A tryptophan closes the target chain, at the tip of a flexible-looking tail rich in glycine and proline. The target is the capsular polysaccharide assembling protein CapF C-terminal domain-containing protein from a Deltaproteobacteria bacterium, and the binder is a 126-residue nanobody. All structures are modelled, and each effect on binding is a computational judgement of the predicted interface, not a measurement.

Target sequence: MRGVSVRPVQTFTDPRGVLEKLHPEPVLGEVYLVRVAPGASRGHHLHRRMGEWFTAISGRGVLGLFAPETGELEHLPLHGARVYVPPGVAHALFAEVGDAPWVVLACAEGGHDPEDVERVVVPGPGGEGW

Starting nanobody: QVQLVESGGGLVQAGGSLRLSCAVSGRTSSVRFVGWFRQAPGKEREFVATIYLGQDVTLYADSVKGRFTISRDTAKNMVFLQMNSLKIEDTALYYCAVIPSRRTLILRREDDYDYWGQGTQVTVSS

In silico complex, binder last:
């Protein structure tokens, strides 16, 4: 999808444990966690001016990406990856059904601007049927 | 595995309205999107509209925005295309088609639609 970037999460492992570099760039805006209940989704919006980085912390799920202008639709698991979502790409977090919430770190490129939020429903990864 | 039957085509005067129906049968639990495409004489088949069945997400070609509305029956298994303010340029054979796929998709691209109906003719006269 145009403007979306997928990069590996860099990890360092030794007998003491693991260090994971979830966001190795300067923080220019809001940093927050989204805890998505099993089987639920959150987000379903786009920004016209702001991009965001997403990376998974715990649990399982997919990041849904939808470009209304082109009709492109993609679902990314975020496992071991961090994803940049540019302005104009709608996104939502879909937690897998299970015992634990899906926890995702978000790093925005700017502060919150409620006028830069547009509601756009992102189609889910499947299983809804007729 | 999935069968599609279009209906509701016919002859209509420019400026008029027509509603197309798509009946979907077979393994309908795997169907995620139902779309409409059209083919005018001597032209390639083009995207018209698509709807995601789970949450009523819709997408339209620019040429039909504001005039056409895609919807689904609350009883399910039917998708409709309400066509208002019809133009002579809307004359075409209209097909419904479905996507059961779960991977990266381009909803405007006919190659991503796996099952197709036979089509219903819409003719707009002056």
């Amino acid at each position: 999808m145009r403007g979306v970037s997928v990069r590996p999460v860099q990890t360092f492992t030794d007998p003491r444990g693991v260090l994971e570099k979830l966001h190795p760039e300067p923080v220019l805006g809001e940093v927050y966690l989204v805890r998505v209940a099993p089987g639920a989704s959150r987000g379903h919006h786009l920004h016209r001016r702001m991009g965001e980085w997403f990376t998974a912390i715990s649990g399982r799920g997919v990041l849904g990406l939808f470009a209304p202008e082109t009709g492109e639709l993609e679902h990314l698991p975020l496992h071991g990856a961090r994803v940049y979502v540019p302005p104009g790409v709608a996104h939502a977090l879909f937690a897998e059904v299970g015992d634990a919430p899906w926890v995702v770190l978000a790093c925005a490129e700017g502060g919150h601007d409620p006028e830069d939020v547009e509601r756009v429903v992102v189609p889910g990864p499947g299983g809804e049927g007729w | 595995q999935v069968q599609l039957v279009e209906s509701g085509g016919g002859l209509v005067q420019a400026g008029g309205s027509l509603r197309l129906s798509c009946a979907v049968s077979g393994r309908t639990s795997s169907v995620r999107f139902v779309g409409w495409f059209r083919q005018a004489p001597g032209k390639e088949r083009e995207f018209v509209a698509t709807i995601y069945l789970g949450q009523d997400v819709t997408l339209y070609a620019d040429s039909v925005k504001g005039r056409f509305t895609i919807s689904r029956d609350t009883a399910k298994n039917m998708v409709f295309l309400q066509m208002n303010s019809l133009k002579i340029e809307d004359t075409a054979l209209y097909y419904c088609a479905v996507i059961p796929s779960r991977r990266t998709l381009i909803l405007r691209r006919e190659d991503d639609y796996d099952y197709w109906g036979q089509g219903t003719q819409v003719t707009v006269s002056s």

Numbering is sequential along each chain, and substitutions are always in the binder. Initially, binder Val24, Thr28, Val34, Leu53 and Val79 surround target Trp130. CDR1 and CDR2 meet target Pro123, while CDR3 pairs its backbone with the target strand at Gly71 and Leu73.

The first step puts alanine in place of Ser29, valine in place of Leu59, tyrosine in place of Ile106 and arginine in place of Leu107, for a large predicted loss. Leu107 had rested against target Phe66 and Gly71, where a charge may fit poorly. The variant cannot be placed reliably, however, and no single substitution can be blamed.

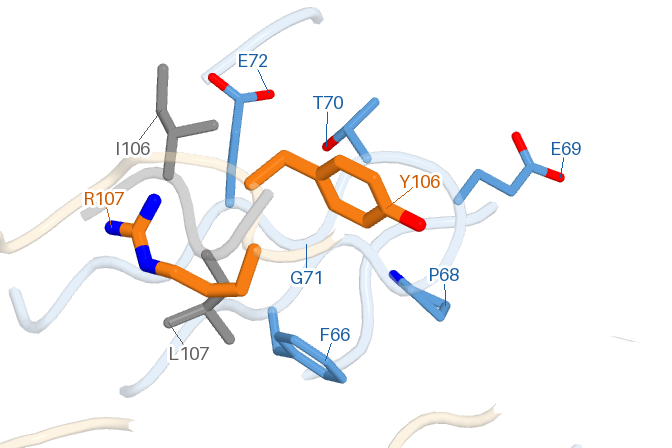
Tyrosine in place of Ile106 and arginine in place of Leu107 near target Phe66, Gly71 and Glu72, with old side chains gray, new ones orange and target residues blue. Throughout, dashed lines are the polar contacts of just the one model drawn; the text counts only contacts that most of the models share.

With methionine in place of Thr28, tyrosine in place of Leu59, leucine in place of Thr104 and asparagine in place of Leu107, predicted binding is much weaker. The original residues touched target Trp130, Pro68, Glu74 and Phe66, respectively. The new binding geometry is uncertain, though lost hydrophobic contact at 107 could contribute.

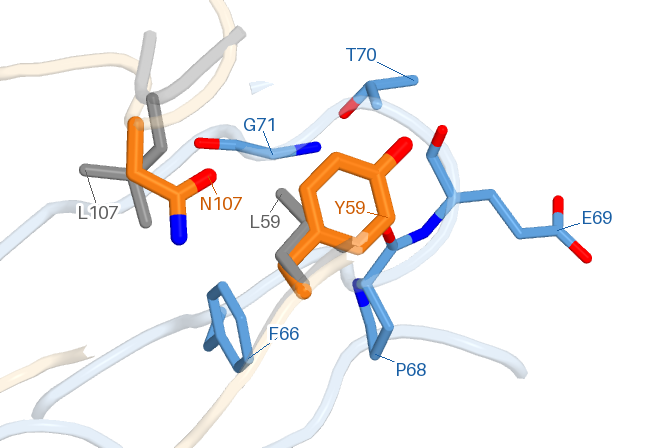
Tyrosine in place of Leu59 and asparagine in place of Leu107, overlaid on the earlier pose near target Phe66, Pro68 and Gly71.

Glycine in place of Leu53, together with lysine in place of Gly54, underperforms in silico. Leu53 lay against target Trp130, and Gly54 grazed target Glu128. No dependable arrangement emerges, but glycine offers no side chain to cover the tryptophan ring.

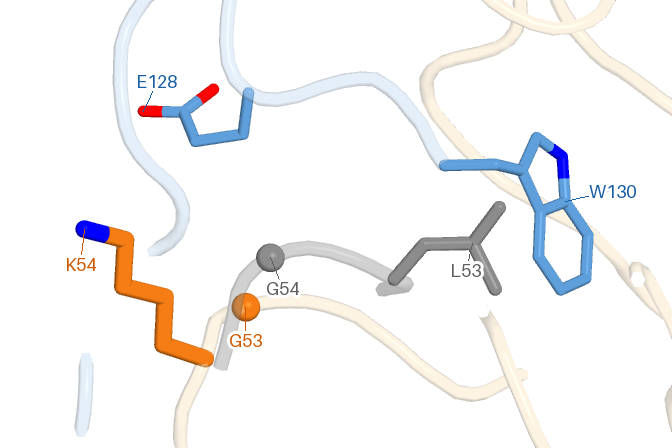
Glycine in place of Leu53 and lysine in place of Gly54, overlaid on the earlier pose beside target Glu128 and Trp130.

Predicted affinity is lower with asparagine in place of Ser29 and tryptophan in place of Phe33. Ser29 only brushed target Gly129, whereas Phe33 bridged target Leu73 and Pro123. A larger ring may crowd that junction, although the modelled complex is too uncertain to show it.

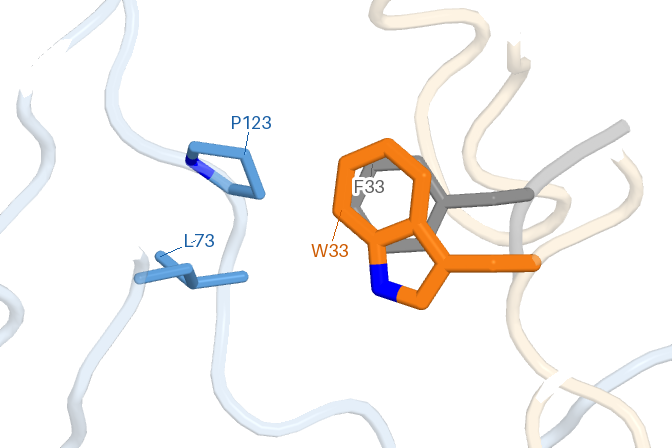
Tryptophan in place of Phe33, with target Leu73 and Pro123.

Valine in place of Leu53, phenylalanine in place of Thr104, tyrosine in place of Leu105 and glycine in place of Leu107 bring a predicted loss. The variant's position is unresolved. Glycine at 107 gives up the side chain that met target Phe66 and may loosen a backbone that was hydrogen-bonded to target Gly71.

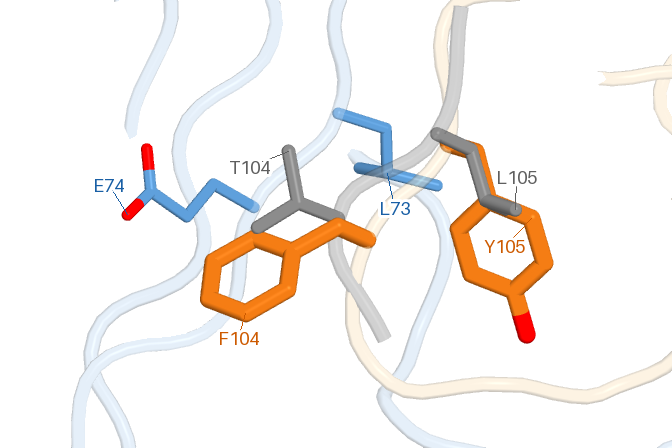
Tyrosine in place of Leu105 and phenylalanine in place of Thr104, with target Leu73 and Glu74.

Glutamine in place of Arg108, made alone, weakens predicted binding. The arginine donated a hydrogen bond to the backbone of target Glu69 and leaned on target Thr70. The new contacts cannot be read with confidence, but arginine's reach and positive charge plausibly suit this acidic turn.

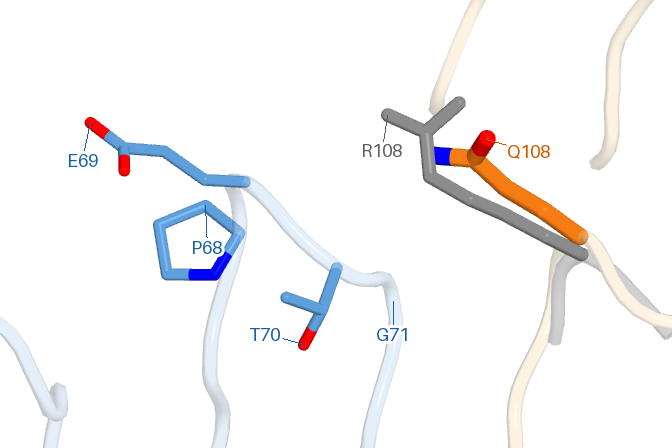
Glutamine in place of Arg108, beside target Pro68 through Gly71.

A large predicted loss follows aspartate in place of both Thr28 and Thr104, glutamate in place of Leu105 and isoleucine in place of Arg108. No trustworthy complex results. The set removes the side chain that hydrogen-bonded to target Glu69 and adds acids along the strand bearing target Glu72 and Glu74, so repulsion is a possible cause.

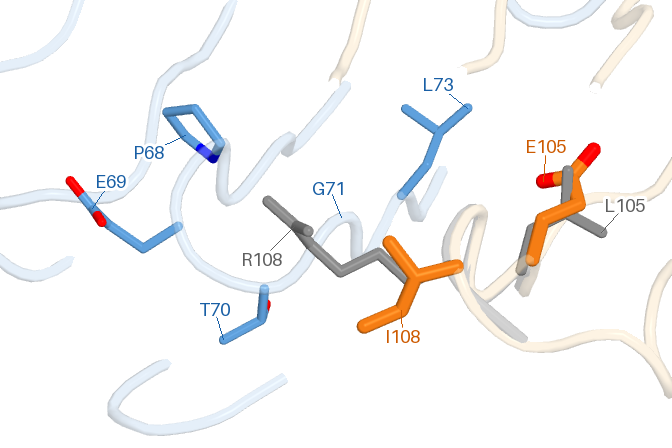
Glutamate in place of Leu105 and isoleucine in place of Arg108, near target Glu69, Thr70 and Leu73.

The step with phenylalanine in place of Tyr52, glutamine in place of Leu53, lysine in place of Leu59 and tyrosine in place of Arg102 underperforms badly in silico. Tyr52 hydrogen-bonded to target Gly124 and Glu128, and phenylalanine lacks its hydroxyl. Polar groups also replace the leucines at target Trp130 and Pro68, while Arg102 had only skimmed target Pro125. Without a reliable structure, these effects remain inseparable.

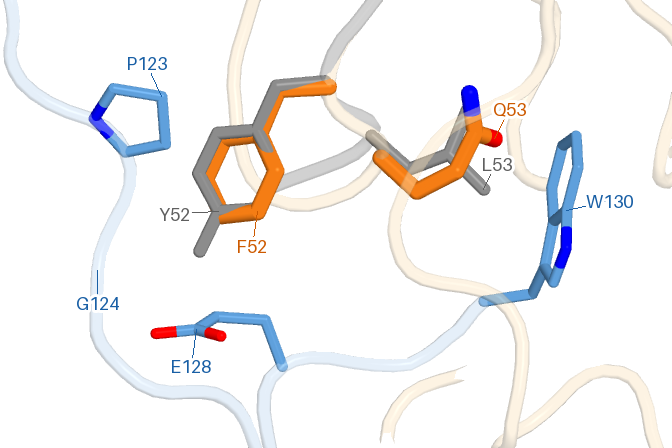
Phenylalanine in place of Tyr52 and glutamine in place of Leu53, overlaid on the earlier pose near target Pro123, Gly124, Glu128 and Trp130.

Tyrosine in place of Leu105 leaves predicted affinity about level. The backbone hydrogen bond to target Leu73 persists, and the ring adds contact with that residue to no evident benefit. The starting nanobody remains the working design.

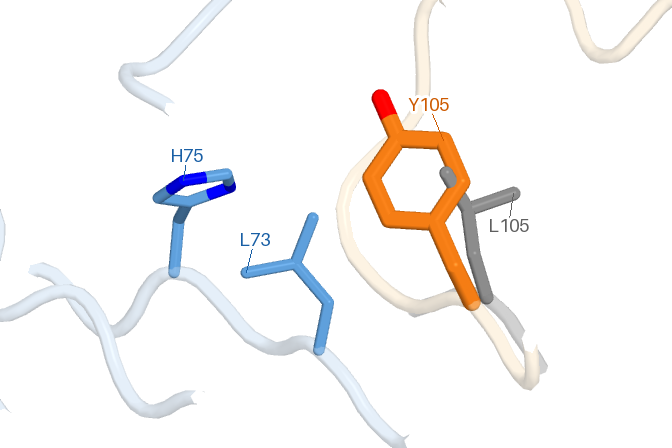
Tyrosine in place of Leu105, with target Leu73 and His75.

Leucine in place of both Phe33 and Ile106 makes predicted binding far weaker. The binder loses its aromatic ring between target Leu73 and Pro123, and its β-branched side chain beside target Glu72. The complex is poorly defined, and either change could be responsible.

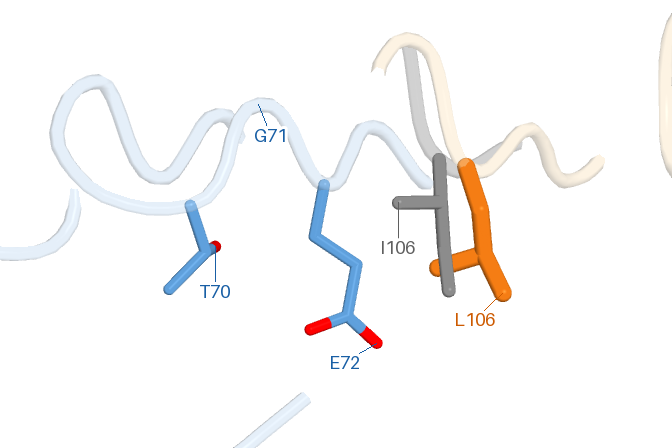
Leucine in place of Ile106, near target Thr70, Gly71 and Glu72.

With glutamine in place of Gly54, predicted binding is essentially unchanged. Where glycine made only glancing contact, glutamine hydrogen-bonds to the backbone of target Glu128, and binder Ser29 gains a backbone bond to target Gly129. Such exposed bonds may merely replace bonds to water, and the substitution is not kept.

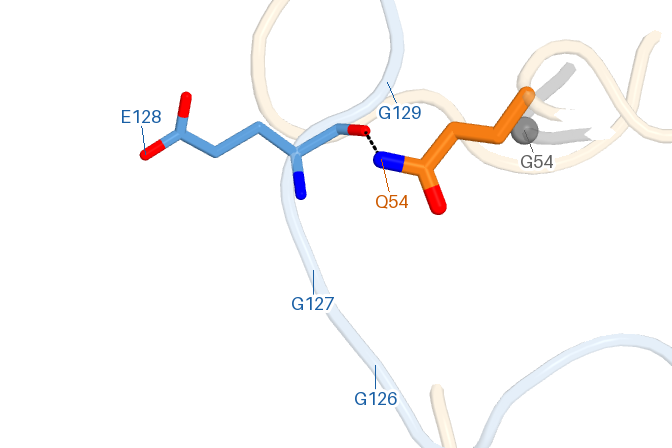
Glutamine in place of Gly54, alongside target Gly126 through Gly129.

Glutamate in place of Gln55 yields a predicted gain and enters the working design. Both side chains lie against target Val121, so the contacts do not explain the difference.

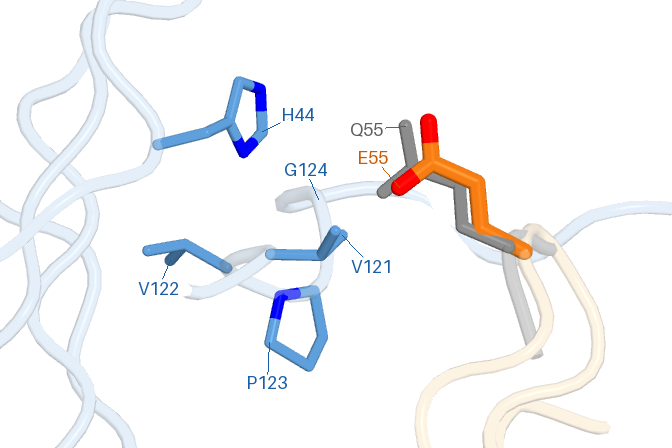
Glutamate in place of Gln55, with target His44, Val121 and Pro123.

Predicted affinity is far lower with asparagine in place of Arg32, arginine in place of Gly54, aspartate in place of Val57 and serine in place of Ile106. Arg32 had hydrogen-bonded to target Gly124, and Val57 sat among target Phe66, Val121 and Pro123. A carboxylate in that hydrophobic patch is probably costly, though the variant's placement is too doubtful to confirm this.

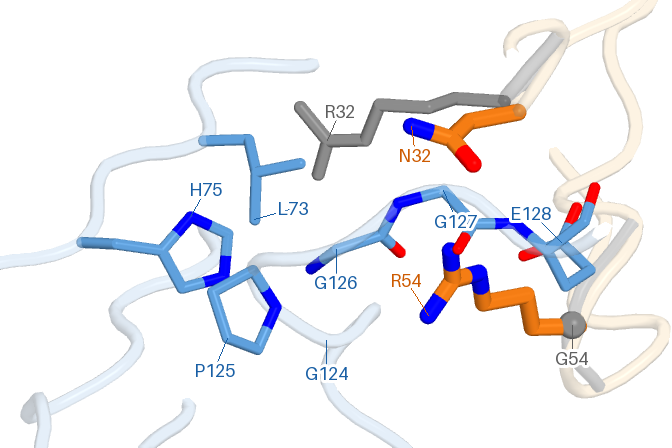
Asparagine in place of Arg32 and arginine in place of Gly54, overlaid on the earlier pose near target Gly124 through Glu128.

Tyrosine in place of Leu105, now alongside Glu55, underperforms in silico. Both residues touch target Leu73 and bond to its backbone. Elsewhere, binder Leu53 gains contact with target Gly129 and Arg32 leaves target Gly127, shifts that do not clearly account for the result.

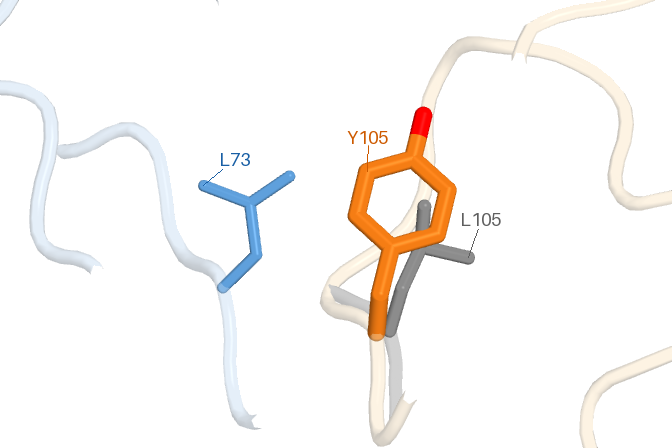
Tyrosine in place of Leu105, next to target Leu73.

Valine in place of Leu53, leucine in place of Gly54, phenylalanine in place of Thr104 and tyrosine in place of Leu105 give a large predicted gain, and all are carried forward. Val53 keeps contact with target Trp130, Leu54 brushes the tail, and the aromatic pair holds the contacts with target Glu74 and Leu73. Binder Val31 takes over from Thr28 at the tryptophan, Arg108 reaches target Gly71, and Arg32 releases target Gly124 and Gly127.

Better hydrophobic cover may explain the gain, but no substitution earns individual credit. Three of them appeared earlier in a predicted loss, with glycine at 107 and without Leu54 or Glu55, so their context evidently matters.

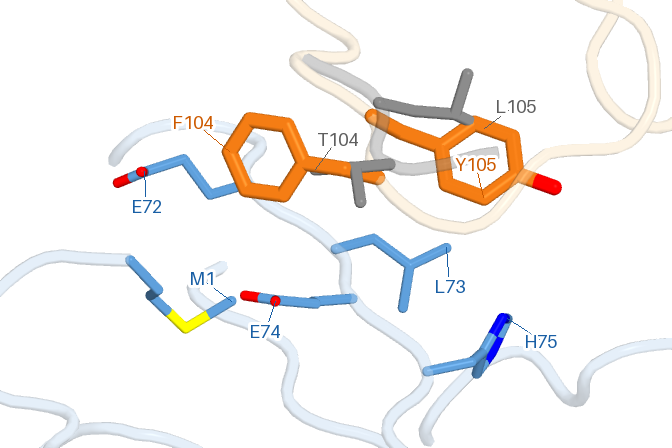
Tyrosine in place of Leu105 and phenylalanine in place of Thr104, with target Met1 and Glu72 through His75.

Asparagine in place of Ser29 makes no appreciable predicted difference and is set aside. A backbone hydrogen bond to target Gly129 gives way to faint contact with that residue and target Trp130, suggesting that the bond contributes little.

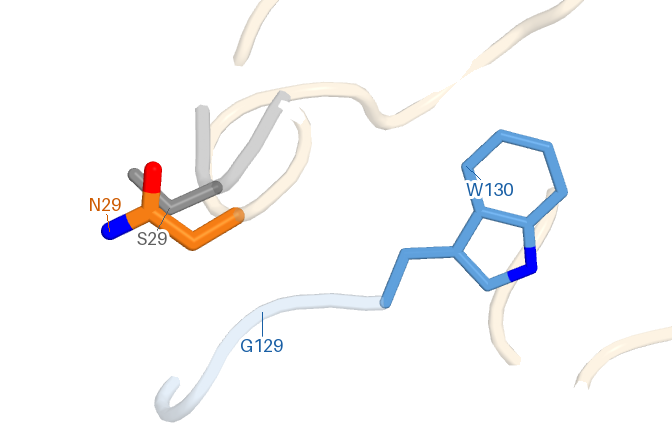
Asparagine in place of Ser29, near target Gly129 and Trp130.

Leucine in place of Pro100, with arginine in place of Ile106, outperforms the working design in silico, and both are retained. Neither residue at 100 touches the target steadily, and position 106 only skims the strand at target Gly71. Binder Arg32 gains contact with target Gly126, while Leu107 loses target Phe66 and Arg108 loses target Thr70. The contacts leave the gain unexplained, although a freer loop or added positive charge near the target's glutamates could help.

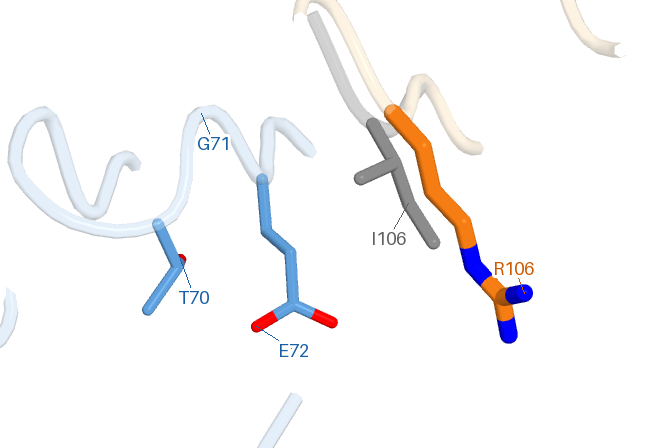
Arginine in place of Ile106, beside target Thr70, Gly71 and Glu72.

Predicted binding is weaker with tryptophan in place of Tyr52. The ring still covers target Pro123 and Gly124, but the hydrogen bond to the Gly124 backbone disappears. Binder Arg32 lets go of target Pro125 and Gly126, and Leu54 of target Trp130. New contacts from Phe104 to target Met1 and Arg108 to target Thr70 apparently do not compensate, which suggests that tyrosine's size and hydroxyl help position the tail.

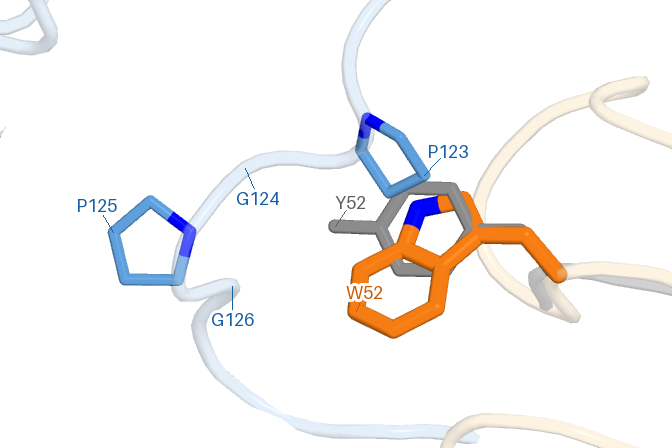
Tryptophan in place of Tyr52, with target Pro123 through Gly126.

The best design overall therefore carries Val53, Leu54, Glu55, Leu100, Phe104, Tyr105 and Arg106. Its interface is confidently modelled, and its predicted binding is far stronger than at the start.

Final nanobody: QVQLVESGGGLVQAGGSLRLSCAVSGRTSSVRFVGWFRQAPGKEREFVATIYVLEDVTLYADSVKGRFTISRDTAKNMVFLQMNSLKIEDTALYYCAVILSRRFYRLRREDDYDYWGQGTQVTVSS

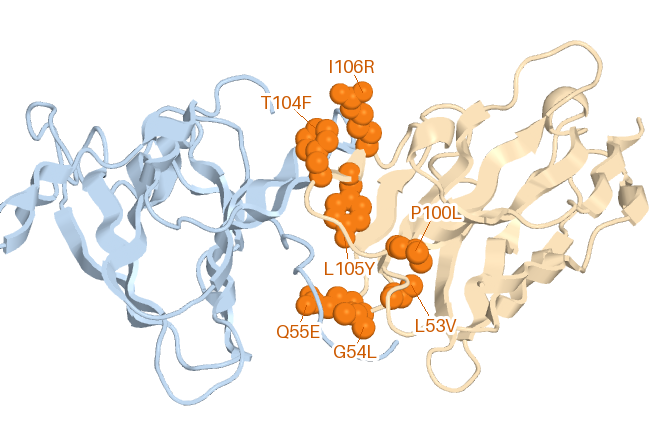
The final complex, with the target pale blue, the binder pale orange and side chains that differ from the start as orange spheres.

Against this target, the predictions favor a largely hydrophobic pocket for Trp130, formed by binder Val24, Val31, Val34, Val53, Leu54 and Val79, with Thr74 and Asn77 alongside. Around target Pro123, they favor binder Phe33, a nonpolar Val57 and a tyrosine at 52 that bonds to target Gly124. Binder Arg32 holds the tail's backbone, Leu59 covers target Pro68, and glutamate is preferred to glutamine at 55.

Along the target strand, the predictions favor CDR3 backbone pairing from binder Arg103, Tyr105 and Leu107 to target His75, Leu73 and Gly71, with arginine at 108 reaching the adjoining turn. The aromatics at 104 and 105 are supported only as part of a set, as are Leu100 and Arg106. Tryptophan at 52 and glutamine at 108 are each disfavored alone. On evidence from combined substitutions only, it also seems prudent to avoid replacing Phe33 or Leu107, stripping the side chain from 53, putting charge at 57, or setting acids against the target's glutamate-bearing strand.